We start with a nanobody set against a C-type lectin domain-containing protein from Poeciliinae. Every structure here, and every gain or loss in binding, comes from computation and not from experiment.

The target: MKTVTALLFFGAFLALNEAADPEVQPDDPVPDVIYQSADLMMSKISCPVGWSGFGNRCFRYFGTVKTWARAERHCLSLGAQLASVHSLLEHHQIQNLISESGGGDQETWIGASDAEENSFWFWSDGRVFQFTNWCSGQPDNLGAKQHCVLMNHSANKCWNDEQCTFNRPYVCVKKL

The starting nanobody: EVQLVESGGGLVQAGGSLRLSCVASGIGASVDNMAWYRQPPGNERDWVATILLSITLYADSVKGRFTVSRDNAKNTLYLQMNSLEPEDTATYYCWDLRRAIWGQGTLVTVSS

Residues are numbered sequentially along each chain, not by an antibody scheme. The nanobody lies along a helical stretch of the target. Its CDR3 residues Trp95, Leu97 and Arg98, with Asn33 of CDR1, gather around target Leu88 and Leu89. Binder Tyr37 and Thr50 hydrogen-bond to target His92, while Leu52, Ile55 and Leu57 of CDR2 follow the helix from there to target Asn96.

The framework reaches further. Its Trp47 rests against target His92, Gln95 and Lys157, and its Asp46 hydrogen-bonds to target Asn156. Binder Asp60 and Lys63 form salt bridges with target Lys157 and Asp105, respectively. This is our first working design, the one a mutant must outrank to be carried forward.

## Mutant 1: Leu52Glu

With Leu52Glu, predicted binding is far weaker. The CDR2 leucine lies against target His92 and Gln93, and with glutamate there the nanobody has no reliable pose. A likely reason is that a carboxylate is costly to take out of water without a firm positive partner. We keep the starting design.

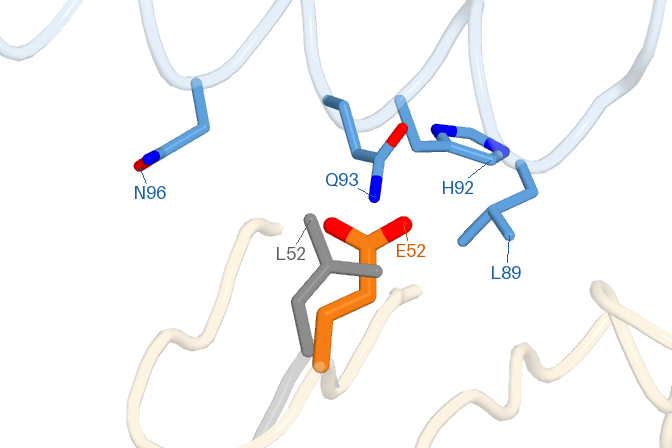
Leu52Glu is laid onto the earlier pose beside target Leu89, His92, Gln93 and Asn96, with the old side chain gray, the new one orange and target residues blue. The close-ups each come from a single predicted structure, whose polar contacts are dashed; the text follows the consensus of the predictions, so the two can differ.

## Mutant 2: Leu97Thr

Leu97Thr also ranks far worse. In CDR3, this leucine meets target Leu88 and Leu89, hydrocarbon against hydrocarbon, whereas the mutant cannot be placed with confidence. Threonine is shorter and more polar, so it probably covers that greasy patch poorly. The leucine stays.

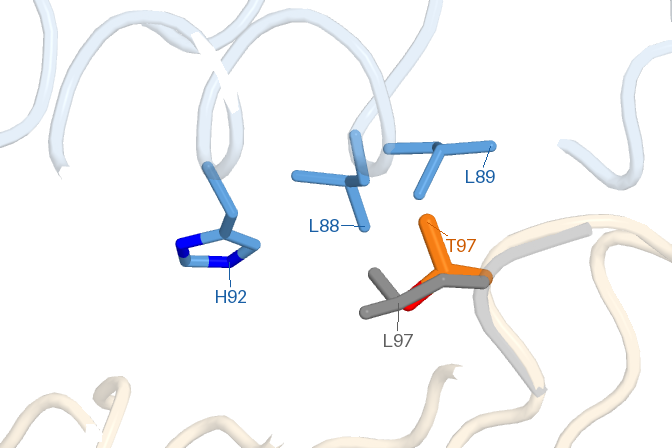
Leu97Thr is overlaid on the earlier pose, near target Leu88, Leu89 and His92.

## Mutant 3: Val31Thr

Val31Thr makes predicted binding stronger. This CDR1 substitution trades a methyl for a hydroxyl while keeping nearly the same shape. The pose shifts, but neither residue is in steady touch with the target, so the contacts don't explain the gain. Thr31 joins the working design.

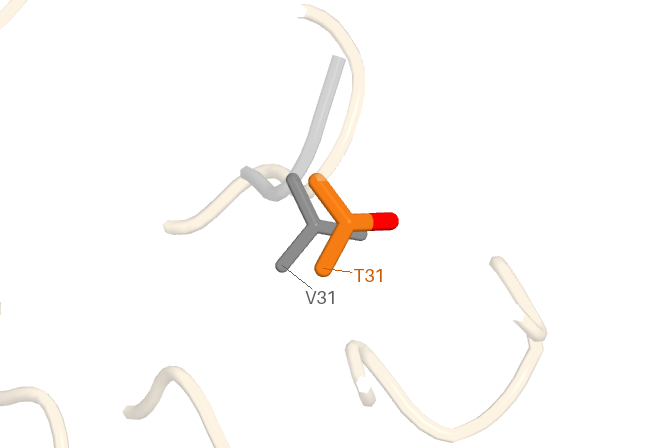
Val31Thr is shown with no target residue near enough to draw.

## Mutant 4: Ala100Asp

Ala100Asp ranks better, and we carry it forward. It adds a negative charge to CDR3, at a position with no lasting target contact before or after. Elsewhere, binder Asp60 loses its packing and backbone hydrogen bond with target Ala155, and binder Lys63 loses its salt bridge to target Asp105. Those losses leave the improvement unexplained.

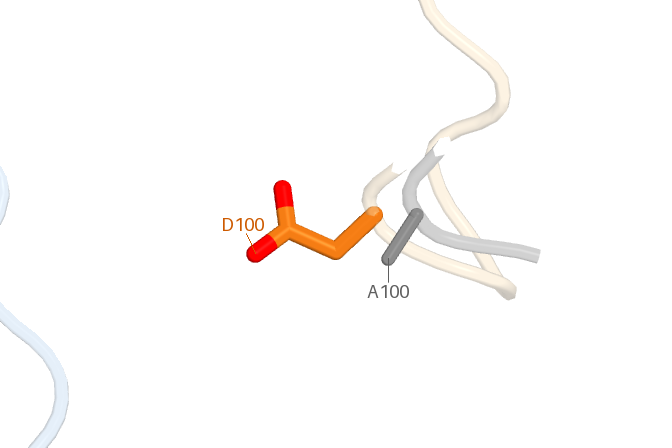
Ala100Asp appears in close-up, with no target residue within drawing range.

## Mutant 5: Ser54Gly

For Ser54Gly, predicted binding is weaker. Neither residue at this CDR2 position steadily contacts the target, yet the pose moves. Binder Leu52 gains contact with target Leu89 and His92, and a backbone hydrogen bond to target Asn96. Meanwhile binder Asn33 leaves target Leu89, and binder Glu44 leaves target Ser136. Glycine may loosen the loop at a cost the new contacts don't repay, and we retain the serine.

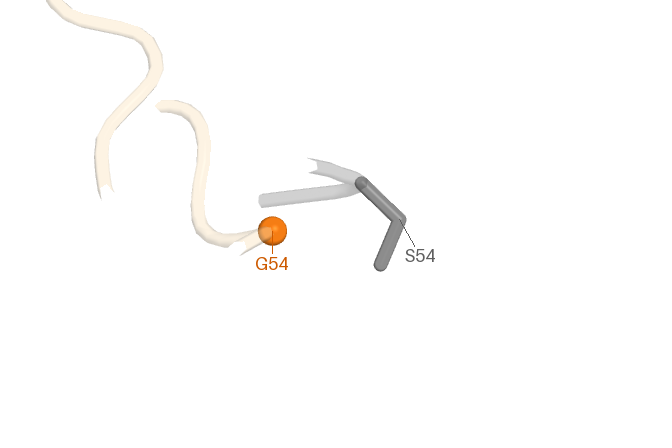
Ser54Gly is shown with the old binder laid onto the new pose and no target residue close enough to draw.

## Mutant 6: Arg98Phe

Arg98Phe ranks far worse and is dropped. The CDR3 arginine leans on target Leu89, so a hydrophobic ring might seem a natural fit, but no dependable pose emerges. Perhaps this spot needs a side chain that can bend, or one whose tip is comfortable in water.

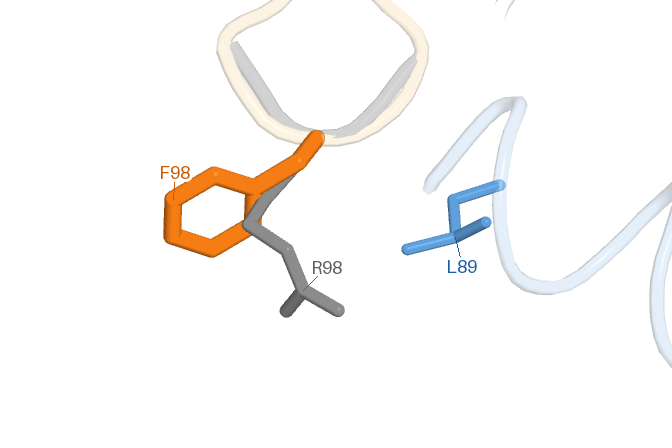
Arg98Phe is superimposed on the earlier pose, next to target Leu89.

## Mutant 7: Asn33Tyr + Leu52Arg

Together, Asn33Tyr + Leu52Arg give much weaker predicted binding. In the working design, Asn33 touches target Leu89, and Leu52 now rests on target Gln93. With both enlarged, the nanobody finds no convincing placement. Crowding against the helix is plausible, though this pair alone can't tell us which substitution is responsible. We keep neither.

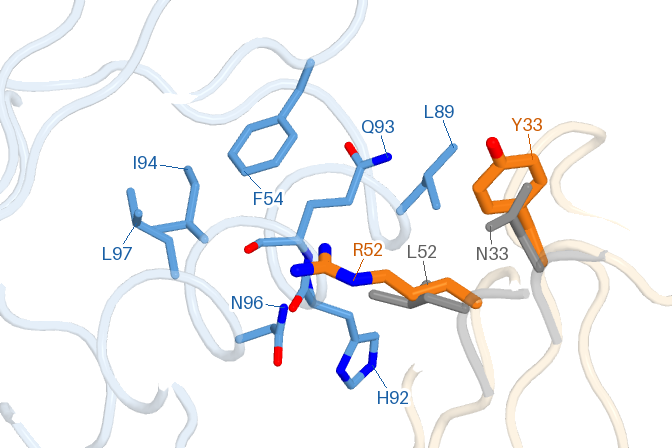
Asn33Tyr + Leu52Arg is laid onto the earlier pose, among target residues including Leu89, His92, Gln93 and Asn96.

## Mutant 8: Leu52Arg

Leu52Arg alone ranks far worse too. The leucine's contact with target Gln93 again gives way to an uncertain pose, so arginine is enough to do the damage without the tyrosine. Both charges have now failed here, which suggests that this part of the helix prefers a compact, nonpolar partner. The working design is unchanged.

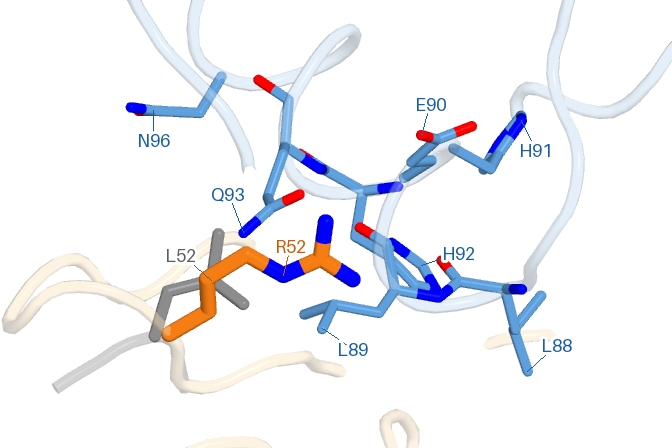
Leu52Arg is overlaid on the earlier pose, along target Leu88 through Gln93 and Asn96.

## Mutant 9: Asn33Leu + Thr50Arg

With Asn33Leu + Thr50Arg, predicted binding is far weaker, so we set the pair aside. Binder Asn33 sits against target Leu89, and binder Thr50 both touches and hydrogen-bonds to target His92. The mutant has no trustworthy pose. A long, charged arginine may not fit where a small hydroxyl meets the histidine, but neither substitution is tested alone.

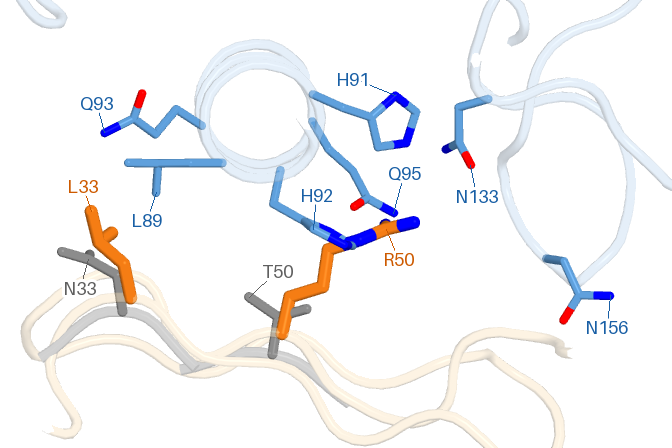
Asn33Leu + Thr50Arg is placed on the earlier pose, with target residues including Leu89, His92, Gln95 and Asn156.

## Mutant 10: Leu52Gly

Leu52Gly ranks much worse than the working design. Removing the side chain that meets target Gln93 leaves the nanobody without a settled placement. Since glycine is neutral, charge can't be the whole story at this position. The simplest reading of glutamate, arginine and glycine together is that leucine's own nonpolar bulk matters, and it stays.

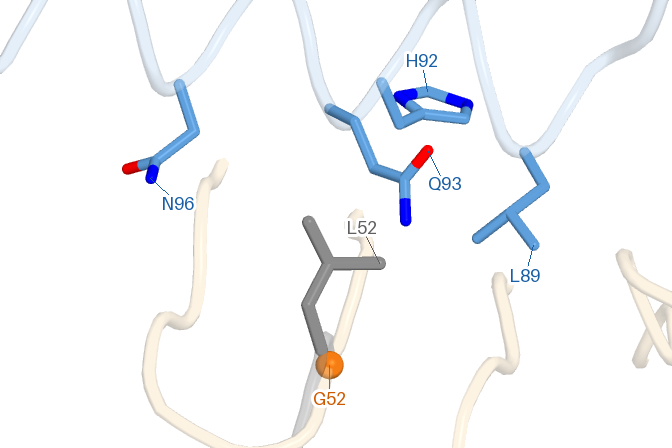
Leu52Gly is laid onto the earlier pose, facing target Leu89, His92, Gln93 and Asn96.

## Mutant 11: Arg98Tyr

Arg98Tyr weakens predicted binding, though less severely than phenylalanine does. Tyrosine keeps the arginine's contact with target Leu89, and binder Leu52 picks up target His92, so the contacts offer no clear cause. Tyrosine's hydroxyl may make a ring easier to tolerate here, but both aromatics trail the arginine, which we keep.

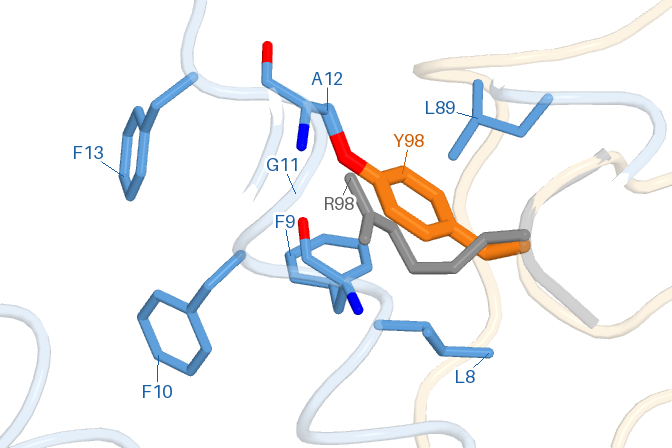
Arg98Tyr is shown with the old binder laid onto the new pose, near target Leu89 and Leu8 through Phe13.

## Mutant 12: Ala59Val + Trp95Val

Ala59Val + Trp95Val ranks far better and becomes the working design. In CDR2, Ala59 only grazes target Ala155, while the larger valine settles against that loop residue. In CDR3 the change runs the other way: Trp95 lies against target Leu88, and valine hardly reaches it. Binder Leu97 also gains a hydrogen bond with target Leu89, backbone to backbone.

One valine may fill a small gap while the other lets CDR3 sit closer to the helix. Because they arrive together, the credit belongs to the pair.

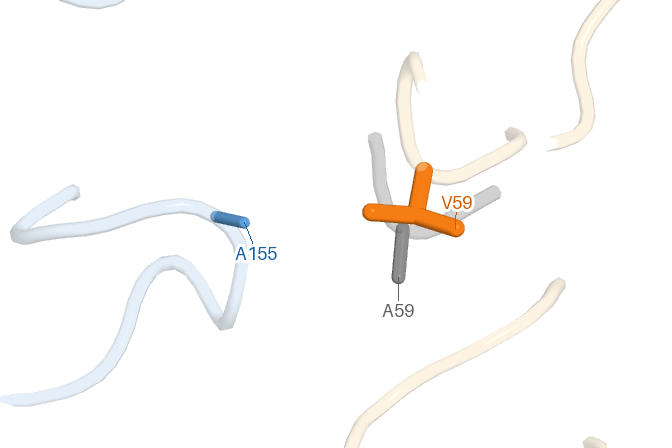
Ala59Val is shown beside target Ala155.

## Mutant 13: Arg98Lys

Arg98Lys leaves predicted binding about the same. Lysine rests on target Leu89 just as arginine does. Both offer a flexible hydrocarbon stem with a positive tip, so arginine's particular head group appears unnecessary. With no gain, the working design keeps Arg98.

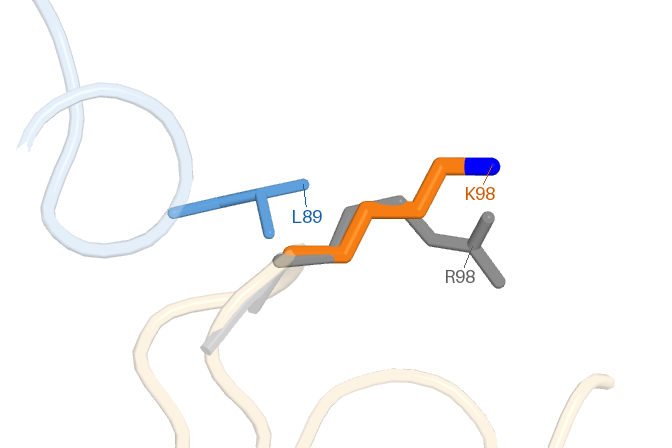
Arg98Lys appears next to target Leu89.

## Mutant 14: Asn33Phe

Asn33Phe ranks about level with the working design and isn't adopted. The ring takes over the asparagine's contact with target Leu89. Binder Tyr37 gains contact with target Leu88, while binder Leu97 loses its backbone hydrogen bond to target Leu89. These changes may offset each other, and position 33 seems to have room for a large neutral side chain.

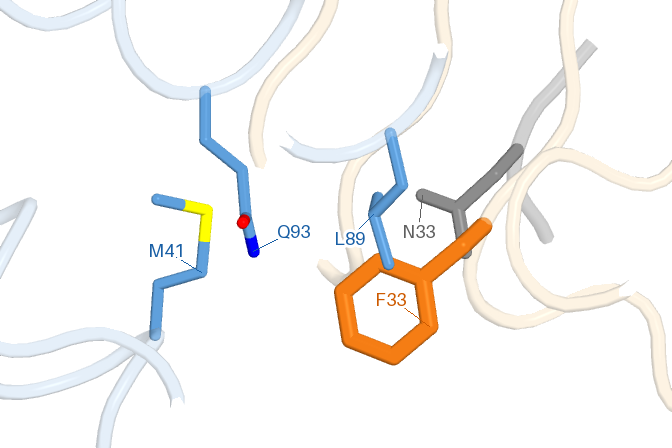
Asn33Phe is shown with target Met41, Leu89 and Gln93.

## Mutant 15: Leu52Glu + Leu57Gly

With Leu52Glu + Leu57Gly, predicted binding is much weaker. Binder Leu52 now covers target His92 and Gln93, and binder Leu57 touches target Asn96. Without these leucines, no reliable pose forms. The glutamate is damaging by itself in the starting design and may account for the loss, so we can't judge the glycine separately. Both leucines remain.

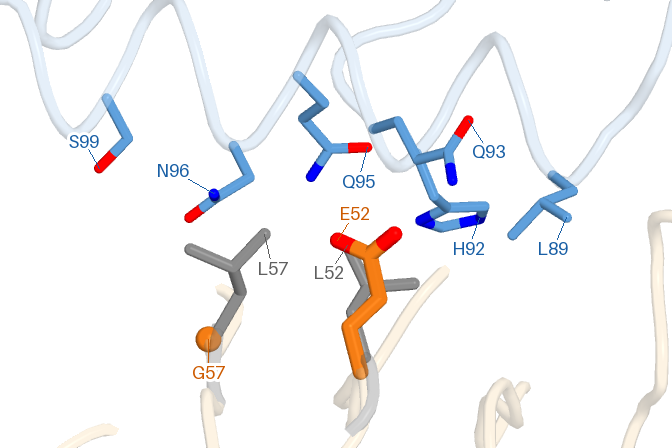
Leu52Glu + Leu57Gly is overlaid on the earlier pose, with target residues including His92, Gln93, Gln95 and Asn96.

## Mutant 16: Val95Ile + Arg98Ile

Val95Ile + Arg98Ile makes little difference to the ranking. Binder position 95 loses its faint contact with target Leu88, and position 98 now only brushes target Leu89. The backbone hydrogen bond from binder Leu97 goes as well. Possibly in compensation, binder Tyr37 meets target Leu88 and binder Trp47 meets target Asn156. A positive charge at position 98 thus seems dispensable, at least in this pairing, but we don't take the pair forward.

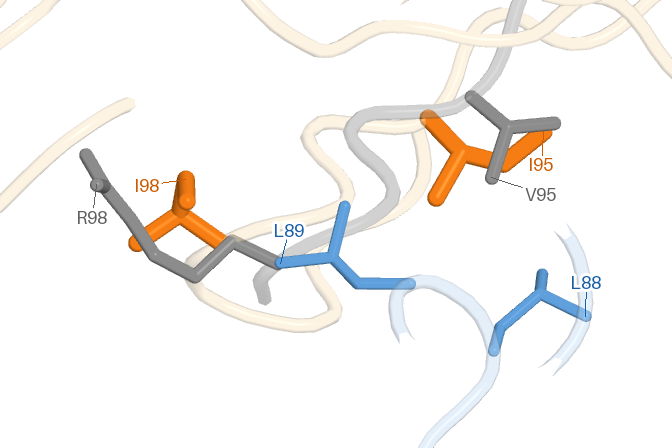
Val95Ile + Arg98Ile is shown beside target Leu88 and Leu89.

## Mutant 17: Asn33Tyr + Leu52Arg

Asn33Tyr + Leu52Arg, now made in the current working design, again ranks far worse. The original residues contact target Leu89, His92 and Gln93, but the mutant adopts a different pose. Both new side chains lie against target Phe122, and the arginine forms a salt bridge with target Glu116. Attractive as these contacts look, they apparently don't replace what the helix offers, and the working design stands.

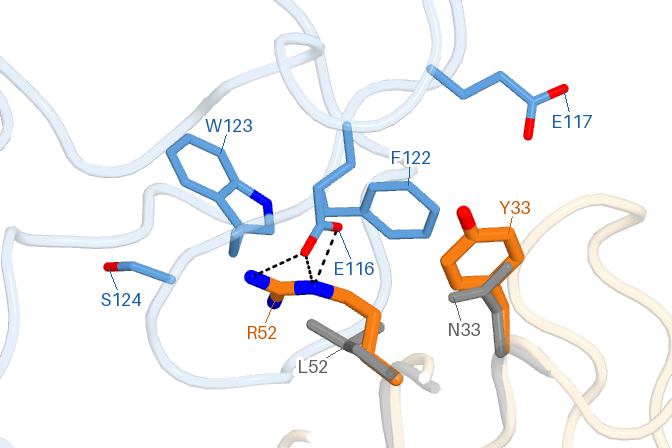
Asn33Tyr + Leu52Arg is shown with the old binder laid onto the new pose, near target Glu116, Glu117, Phe122, Trp123 and Ser124.

## What this target wants

The best design overall is mutant 12, carrying Val31Thr + Ala59Val + Trp95Val + Ala100Asp. It ranks far better than the start, and its interface is predicted with confidence.

Its sequence: EVQLVESGGGLVQAGGSLRLSCVASGIGASTDNMAWYRQPPGNERDWVATILLSITLYVDSVKGRFTVSRDNAKNTLYLQMNSLEPEDTATYYCVDLRRDIWGQGTLVTVSS

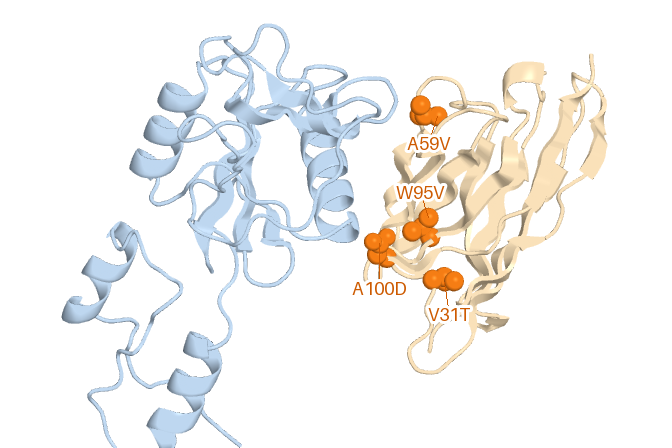
The whole final complex shows the target in pale blue and the binder in pale orange, with side chains that differ from the start as orange spheres.

The predictions favor medium-sized nonpolar side chains along the target's helix. Binder Leu97 covers target Leu88, Leu89 and His92, and binder Leu52 covers target His92 and Gln93, with binder Ile55 and Leu57 continuing to target Asn96. Among them sit hydrogen bonds from binder Tyr37 and Thr50 to target His92. Alongside, binder Trp47 spans target His92, Gln95 and Lys157, and binder Asp46 bonds to target Asn156. Apart from Leu52 and Leu97, none of these binder residues is changed alone, so their roles rest on the modelled structure.

On the binder, the predictions also favor valines at 59 and 95 as a pair, and Thr31 and Asp100 for reasons the contacts don't reveal. Position 33 accepts asparagine or phenylalanine, and position 98 accepts arginine, lysine or, together with Ile95, isoleucine. The predictions argue against charge or glycine at 52, threonine at 97, glycine at 54 and aromatic rings at 98, and less certainly against arginine at 50.